Student: The target is a SAM-dependent methyltransferase from Bacillota: MNYDLSLRLQTCLNALAPLQTVADVGTDHAYLPCVGILNGQLKKAIAADIGVGPLEAAKTTIARYNLNEKIETRLGPGLTVLNPSEVEGVVIAGMGGKLIVSILEDNISLSQSFQRLVLQPNIDANLLRAWLAAHQFEIIDEKIVLDEGKFYEIIVAKPVEELVPYSELDIEFGPILRLNKEHDVFHAKWSKEFAKNESIIHQLPVNHPRLESLKQRQALLKEVL

The starting minibinder is: MTKPEAYEENVARYKRQRRLLRSPDPSVTNEDKNAAYLEIRGMEPILMDLTSPESELAALLAE

A model of the two together, with the target as the first chain:
Amino acid sequence: MNYDLSLRLQTCLNALAPLQTVADVGTDHAYLPCVGILNGQLKKAIAADIGVGPLEAAKTTIARYNLNEKIETRLGPGLTVLNPSEVEGVVIAGMGGKLIVSILEDNISLSQSFQRLVLQPNIDANLLRAWLAAHQFEIIDEKIVLDEGKFYEIIVAKPVEELVPYSELDIEFGPILRLNKEHDVFHAKWSKEFAKNESIIHQLPVNHPRLESLKQRQALLKEVL
Amino acid sequence: MTKPEAYEENVARYKRQRRLLRSPDPSVTNEDKNAAYLEIRGMEPILMDLTSPESELAALLAE
Repeated sequence: MNYDLSLRLQTCLNALAPLQTVADVGTDHAYLPCVGILNGQLKKAIAADIGVGPLEAAKTTIARYNLNEKIETRLGPGLTVLNPSEVEGVVIAGMGGKLIVSILEDNISLSQSFQRLVLQPNIDANLLRAWLAAHQFEIIDEKIVLDEGKFYEIIVAKPVEELVPYSELDIEFGPILRLNKEHDVFHAKWSKEFAKNESIIHQLPVNHPRLESLKQRQALLKEVL
Repeated sequence: MTKPEAYEENVARYKRQRRLLRSPDPSVTNEDKNAAYLEIRGMEPILMDLTSPESELAALLAE
């Protein structure tokens, strides 16, 4: 096999174990499902995208590895291309948290029909966690990686019968990530934000309307650093 | 264009596309929403690259 997954996508693929069927929504050349099939982890997959260009790139990759019998491509927005429970897991990666929420919120009962969601928000992970908490999802695992100079969070969720109580710290920093005191990448990410906010605070006028909220953010960051 | 100016321009475009994607207006077609979806997805890496203490400070001072 000539392609190794990026750390970001490999982390998403690892989070699916031991599930054997997946839909890769917003696929990146179908790299994730192709690697998952070739390494024996997955039996079947769906690679989906709303864009014709991205989906043609996925088809090219699938054909190159002779995986047309195991990976189906589908053109359409978000989860609309899937039937309830059609796959065990759904991956939504490489999108901002607000966009991921829009995809899940379009059909909440459908979103809740899959055994596991593996979600990689590029930004606004806190908004995604808040949405999950409000819609009967439990966050069962979390990872954070540094990949080509950028921090990426991976949130793994499953549907549950009851709302899971999450604190402000859980929503903002991750109920699993924030409890791991030895997590160097977690601390690197939030230390960088802390330092950035300190720099901004020192340069803002003393009466700037955003100053109080920045100081409140700094207090919150200190609780997990 | 400077990094702070590029950041502000991209944030404004991002917010505009978010409003379109979530519009309740029936004259906004599914094709319009699909185009907004793709633009939002493409802009997010750009915003990640443009974020800096300088760009955020400049945006706050402009408020």

Tutor: However plausible they seem, the structures and binding effects here are computed predictions, not measurements.

Student: True or false: relative to the starting binder, R22M/E63Q would favor binding.

Tutor: False; it is predicted to disfavor binding. Beforehand, binder Arg22 has no stable contact, while Glu63 forms a salt bridge with target Arg210. The mutant cannot be placed reliably, so neither mutation can be singled out. The start remains the baseline, the best design so far.

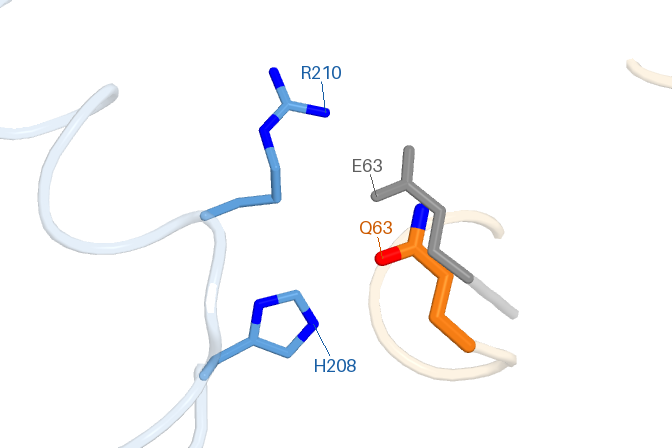
E63Q beside target His208 and Arg210, with the old side chain gray, the new one orange and target residues blue. Dashes in these pictures mark polar contacts in a single prediction; the text counts only contacts that most of the models share.

Student: Is I40E/L60Q an upgrade over the baseline?

Tutor: No, it's a large predicted downgrade. In the baseline, Ile40 on helix 2 grazes target Leu99. Leu60 on helix 3 rests against target Leu204, His208 and Arg210, with a backbone hydrogen bond to His208. The mutant has no dependable pose. Polar side chains probably suit these greasy spots poorly, though either mutation could be responsible.

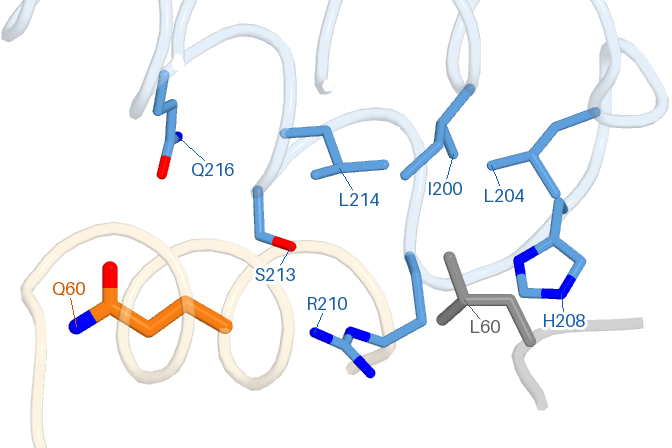
L60Q laid onto the baseline pose, near target Ile200, Leu204, His208 and Arg210.

Student: Is complex formation favored or disfavored by Y37F?

Tutor: Strongly favored, in the prediction. On binder helix 2, Phe37 keeps tyrosine's contacts with target Ile50, Leu99 and Ile103 and adds Met95. Binder Ile40 and Arg41 settle against target Leu99, while binder Met48 leaves target Tyr152. Removing the hydroxyl plausibly spares the cost of burying a polar group in a hydrophobic patch. Y37F joins the baseline.

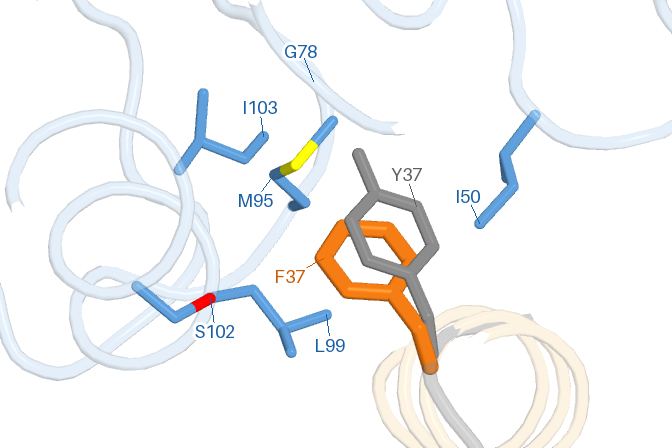
Y37F among target Ile50, Met95, Leu99 and Ile103.

Student: True or false: R18F/D49E would favor binding.

Tutor: True, as modelled, and both carry forward. On binder helix 1, Arg18 touches target Lys98, whereas Phe18 also reaches Leu99. On helix 2, binder Asp49 has a salt bridge with target Lys150, which Glu49 only brushes here. Binder Arg41 also loses target Met95. Removing a positive charge beside Lys98 may help, but this pair alone cannot assign credit.

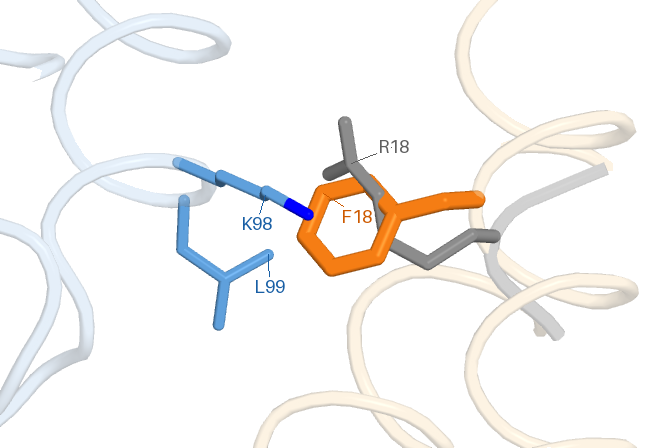
R18F beside target Lys98 and Leu99.

Student: Is F18E an upgrade?

Tutor: No, it's a predicted sideways move, so Phe18 stays. Glu18 gives up target Leu99 but still lies against Lys98, now with a salt bridge, and binder Leu21 gains target Ser102. Charge pairing may compensate for lost hydrophobic contact. Unlike arginine, neither phenylalanine nor glutamate would repel the lysine.

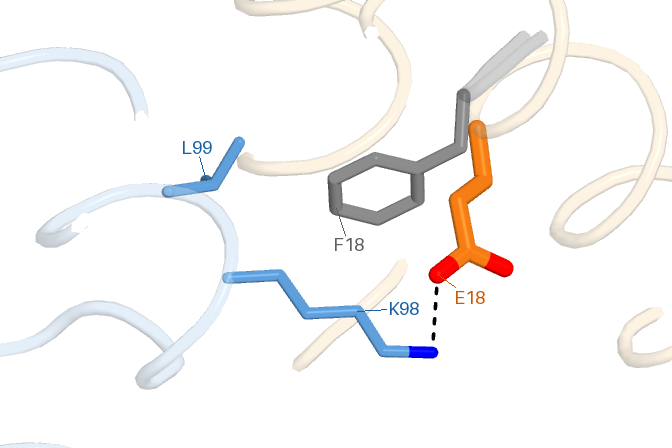
F18E beside target Lys98 and Leu99.

Student: Is complex formation favored or disfavored by E44R?

Tutor: Heavily disfavored, by prediction. Glu44 on binder helix 2 hydrogen-bonds to the backbone of target Gly96 and touches Leu99. With arginine, no reliable pose emerges. A carboxylate can accept a hydrogen bond from a backbone NH, whereas arginine is a bulkier, positive donor and probably cannot fill that role.

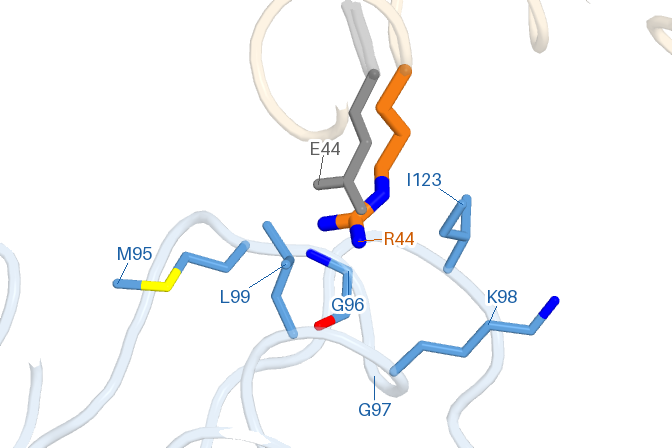
E44R laid onto the baseline pose, near target Met95, Gly96, Lys98 and Leu99.

Student: True or false: F37H/L57Y would favor binding.

Tutor: False; binding is expected to weaken. Binder His37 still meets target Ile50, Leu99 and Ile103. On helix 3, Tyr57 keeps leucine's contacts with target Ile200 and Gln203 but loses Leu204. Binder Leu61 also leaves target Pro205, while binder Arg41 regains target Met95. Histidine may be too polar for its patch, or tyrosine too bulky for its own; the effects aren't separated.

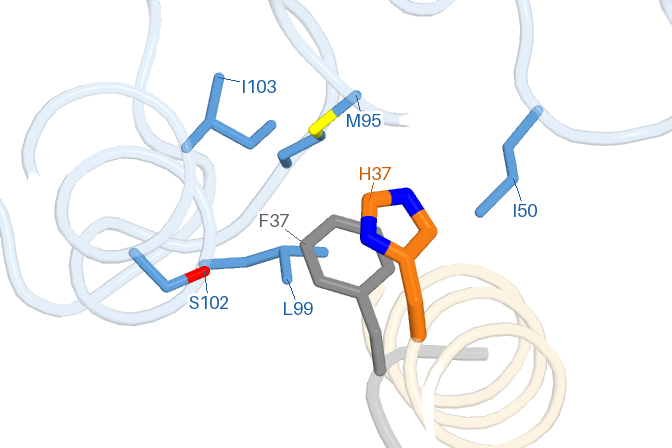
F37H among target Ile50, Met95, Leu99 and Ile103.

Student: Is Q17A/N34D an upgrade?

Tutor: No, it's computed to be a sideways move, and neither is kept. Position 17 on binder helix 1 has no lasting contact with either side chain. On helix 2, Asn34 touches target Ile50 and Pro77, while Asp34 retains only Ile50. Their similar shapes may be enough for that contact.

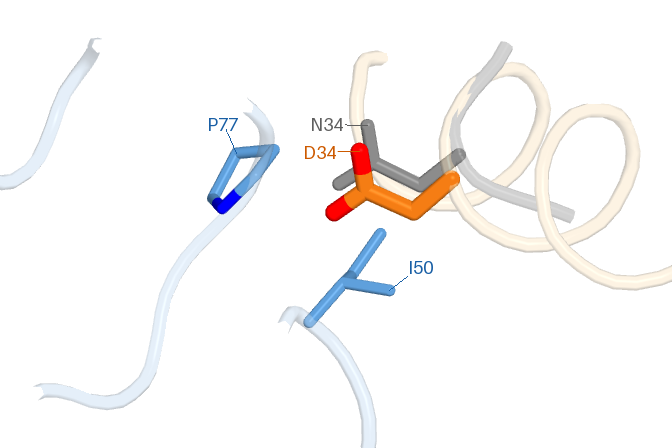
N34D beside target Ile50 and Pro77.

Student: Is complex formation favored or disfavored by E56H?

Tutor: Disfavored, in the model. Glu56 on binder helix 3 lies along target Lys196 and forms a salt bridge with it. His56 touches target Ile200 instead. Histidine is mostly uncharged at neutral pH, so the new contact probably fails to repay the lost attraction.

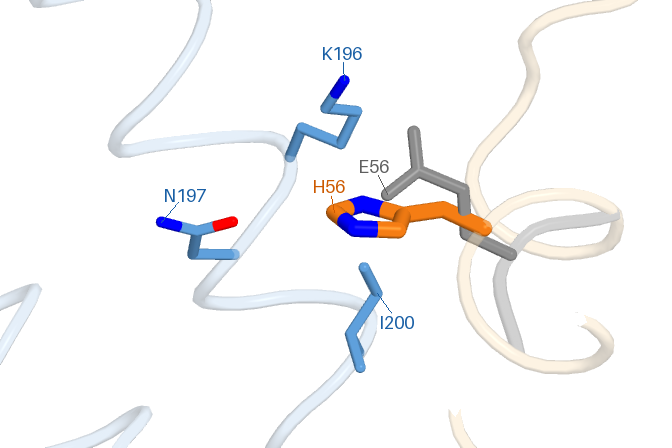
E56H near target Lys196, Asn197 and Ile200.

Student: True or false: M43I would favor binding.

Tutor: True; predicted binding improves, and Ile43 enters the baseline. Neither methionine nor isoleucine at this helix 2 position consistently touches the target, so the contacts don't explain the gain. An effect on the binder's own packing is possible, but that is conjecture.

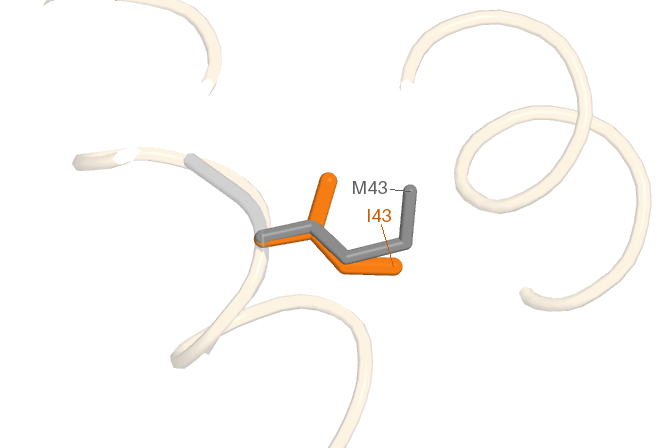
M43I, with no target residue close enough to be drawn.

Student: Is E49D an upgrade?

Tutor: No, the prediction is a sideways move, and Glu49 stays. In the current baseline, binder Glu49 does form a salt bridge with target Lys150, and aspartate does likewise. Either acid seems adequate, which suggests that R18F contributes most of the gain from R18F/D49E.

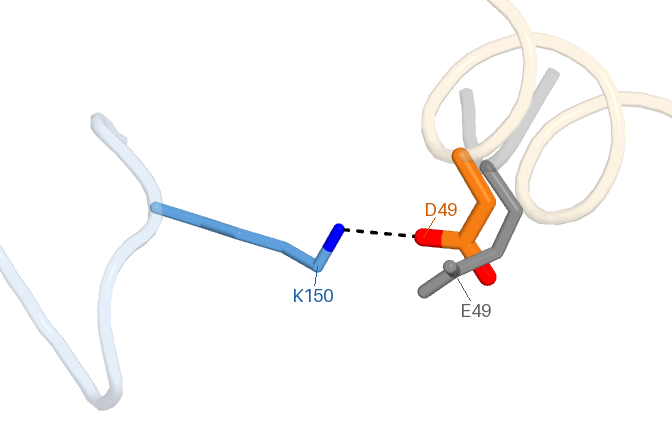
E49D beside target Lys150.

Student: Is complex formation favored or disfavored by E8V/T51A?

Tutor: Favored, as computed, so both join the baseline. Binder position 8 lies in helix 1 and position 51 in a loop, and neither engages the target steadily before or after. The contacts offer no explanation, and either mutation or both could matter.

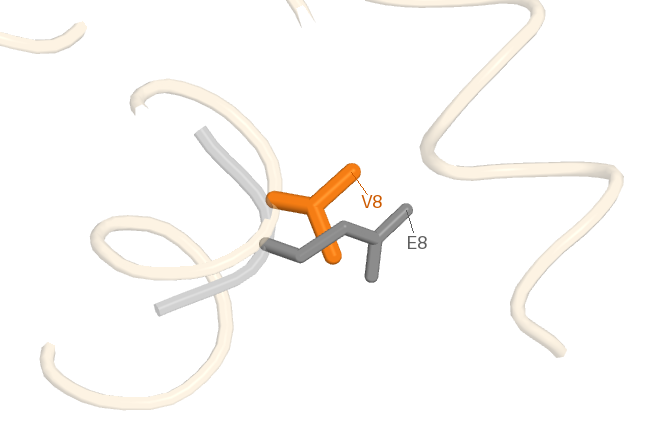
E8V, with no target residue near enough to show.

Student: True or false: E44D/E49L would favor binding.

Tutor: False; it is predicted to disfavor binding greatly. In the baseline, Glu44 bonds to the backbone of target Gly96 and touches Leu99, while Glu49 pairs with target Lys150. The mutant's placement is uncertain. Aspartate may be too short to reach that backbone, and leucine cannot form a salt bridge, but their shares of the loss are unknown.

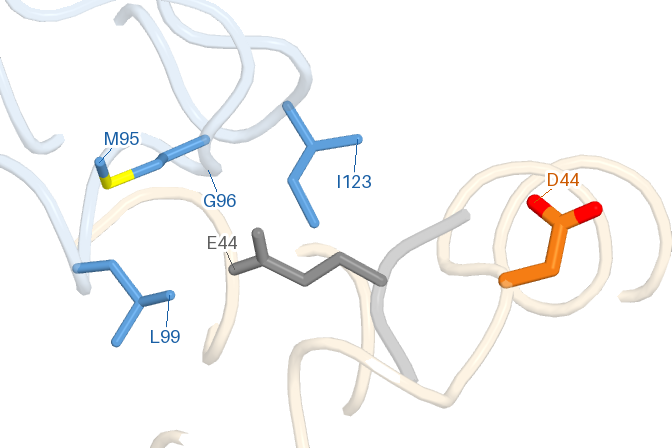
E44D laid onto the baseline pose, near target Met95, Gly96, Leu99 and Ile123.

Student: Is R22K an upgrade?

Tutor: No, it's modelled as a sideways move. In this baseline, Arg22 on helix 1 forms a salt bridge with target Glu105, and Lys22 preserves it. Either positive side chain appears to serve, and Arg22 stays.

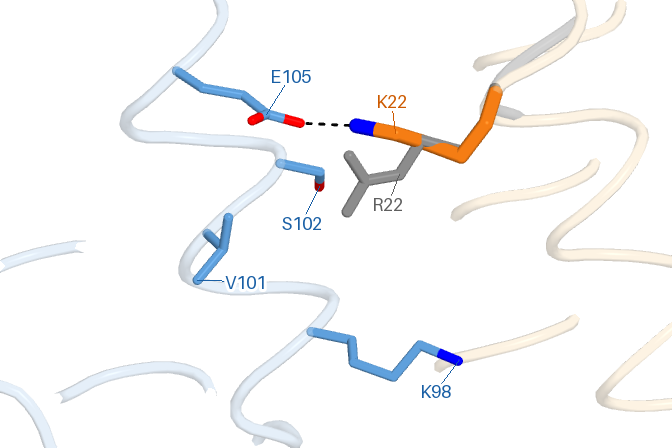
R22K near target Lys98, Val101, Ser102 and Glu105.

Student: Is complex formation favored or disfavored by S23N?

Tutor: Neither; it is expected to be essentially unaffected. This binder loop position has no persistent target contact as serine or asparagine, so exchanging small polar residues probably changes little. Ser23 stays.

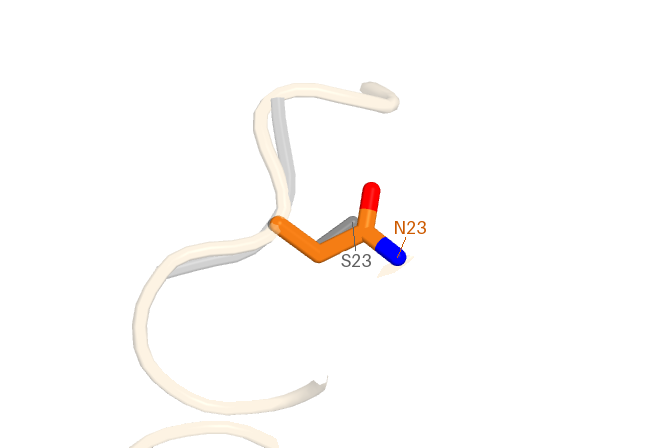
S23N, with no target residue close enough to appear.

Student: True or false: P53V/L57M would favor binding.

Tutor: False; predicted binding is about the same. On binder helix 3, Val53 keeps proline's contact with target Lys196 and adds Ser199. Met57, like leucine, meets target Ile200, Gln203 and Leu204, plausibly because it is flexible and hydrophobic. Binder Glu44 also gains target Ile123. Extra contacts need not mean improvement, and neither mutation is kept.

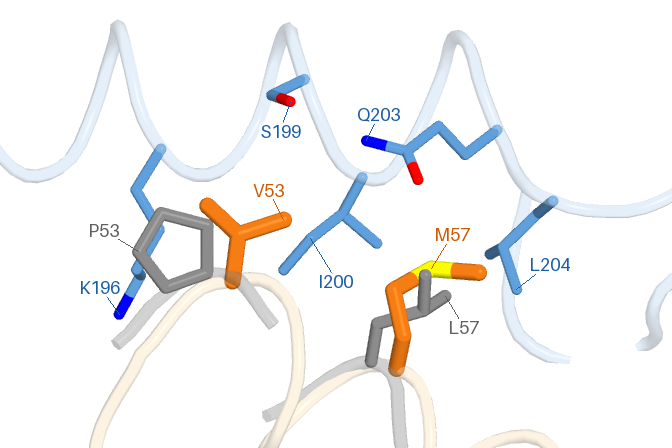
P53V/L57M along target Lys196, Ser199, Ile200, Gln203 and Leu204.

Student: Is E63T an upgrade?

Tutor: No, it's a sideways move in the prediction, so Glu63 stays. Threonine at the binder's last position loses the salt bridge to target Arg210 and finds no steady partner, while binder Leu57 loses target Ile200. A salt bridge at a mobile chain end may be worth little, which cautions against blaming its loss for the R22M/E63Q result.

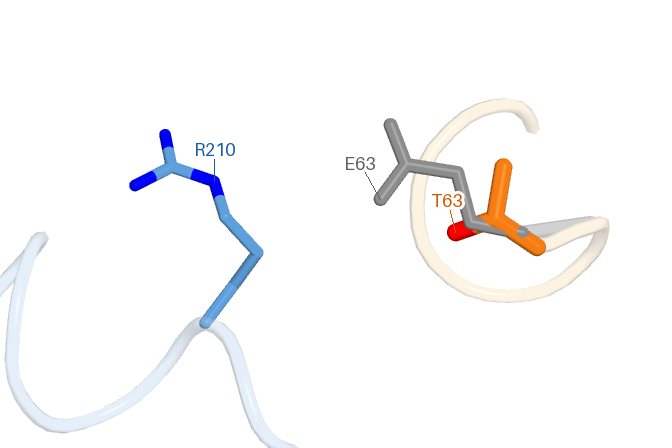
E63T beside target Arg210.

Student: Which design is best overall?

Tutor: The one carrying E8V/R18F/Y37F/M43I/D49E/T51A. It is predicted to bind far better than the start, with a confidently modelled interface. Its sequence is: MTKPEAYVENVARYKRQFRLLRSPDPSVTNEDKNAAFLEIRGIEPILMELASPESELAALLAE

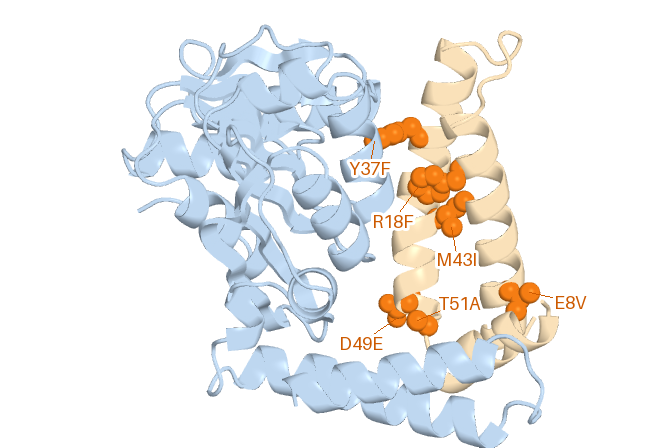
The final complex, with the target pale blue, the binder pale orange and side chains that differ from the start as orange spheres.

Student: What does this target want from a binder?

Tutor: On binder helix 2, the predictions favor a nonpolar ring at position 37, against target Ile50, Met95, Leu99 and Ile103, and glutamate at 44, reaching the backbone of target Gly96. Either acid at binder position 49 can pair with target Lys150. Binder Arg41 pairs with the target's own Asp49, though no mutation probes that bridge.

On helix 3, they favor Glu56 opposite target Lys196, and aliphatic side chains like Leu57, Leu60 and Leu61 around target Leu204, with methionine tolerated at 57. On helix 1, phenylalanine or glutamate at 18 suits target Lys98, and arginine or lysine at 22 suits target Glu105. Ile43 and the Val8/Ala51 pair are worth keeping despite lacking steady target contacts.

The predictions argue against tyrosine at binder position 37, arginine at 44 and histidine at 56. With less certainty, because the mutations come in pairs, they also discourage a positive charge at 18, polar residues at 37, 40 or 60, a bulky ring at 57, and shortening Glu44 while removing the acid at 49.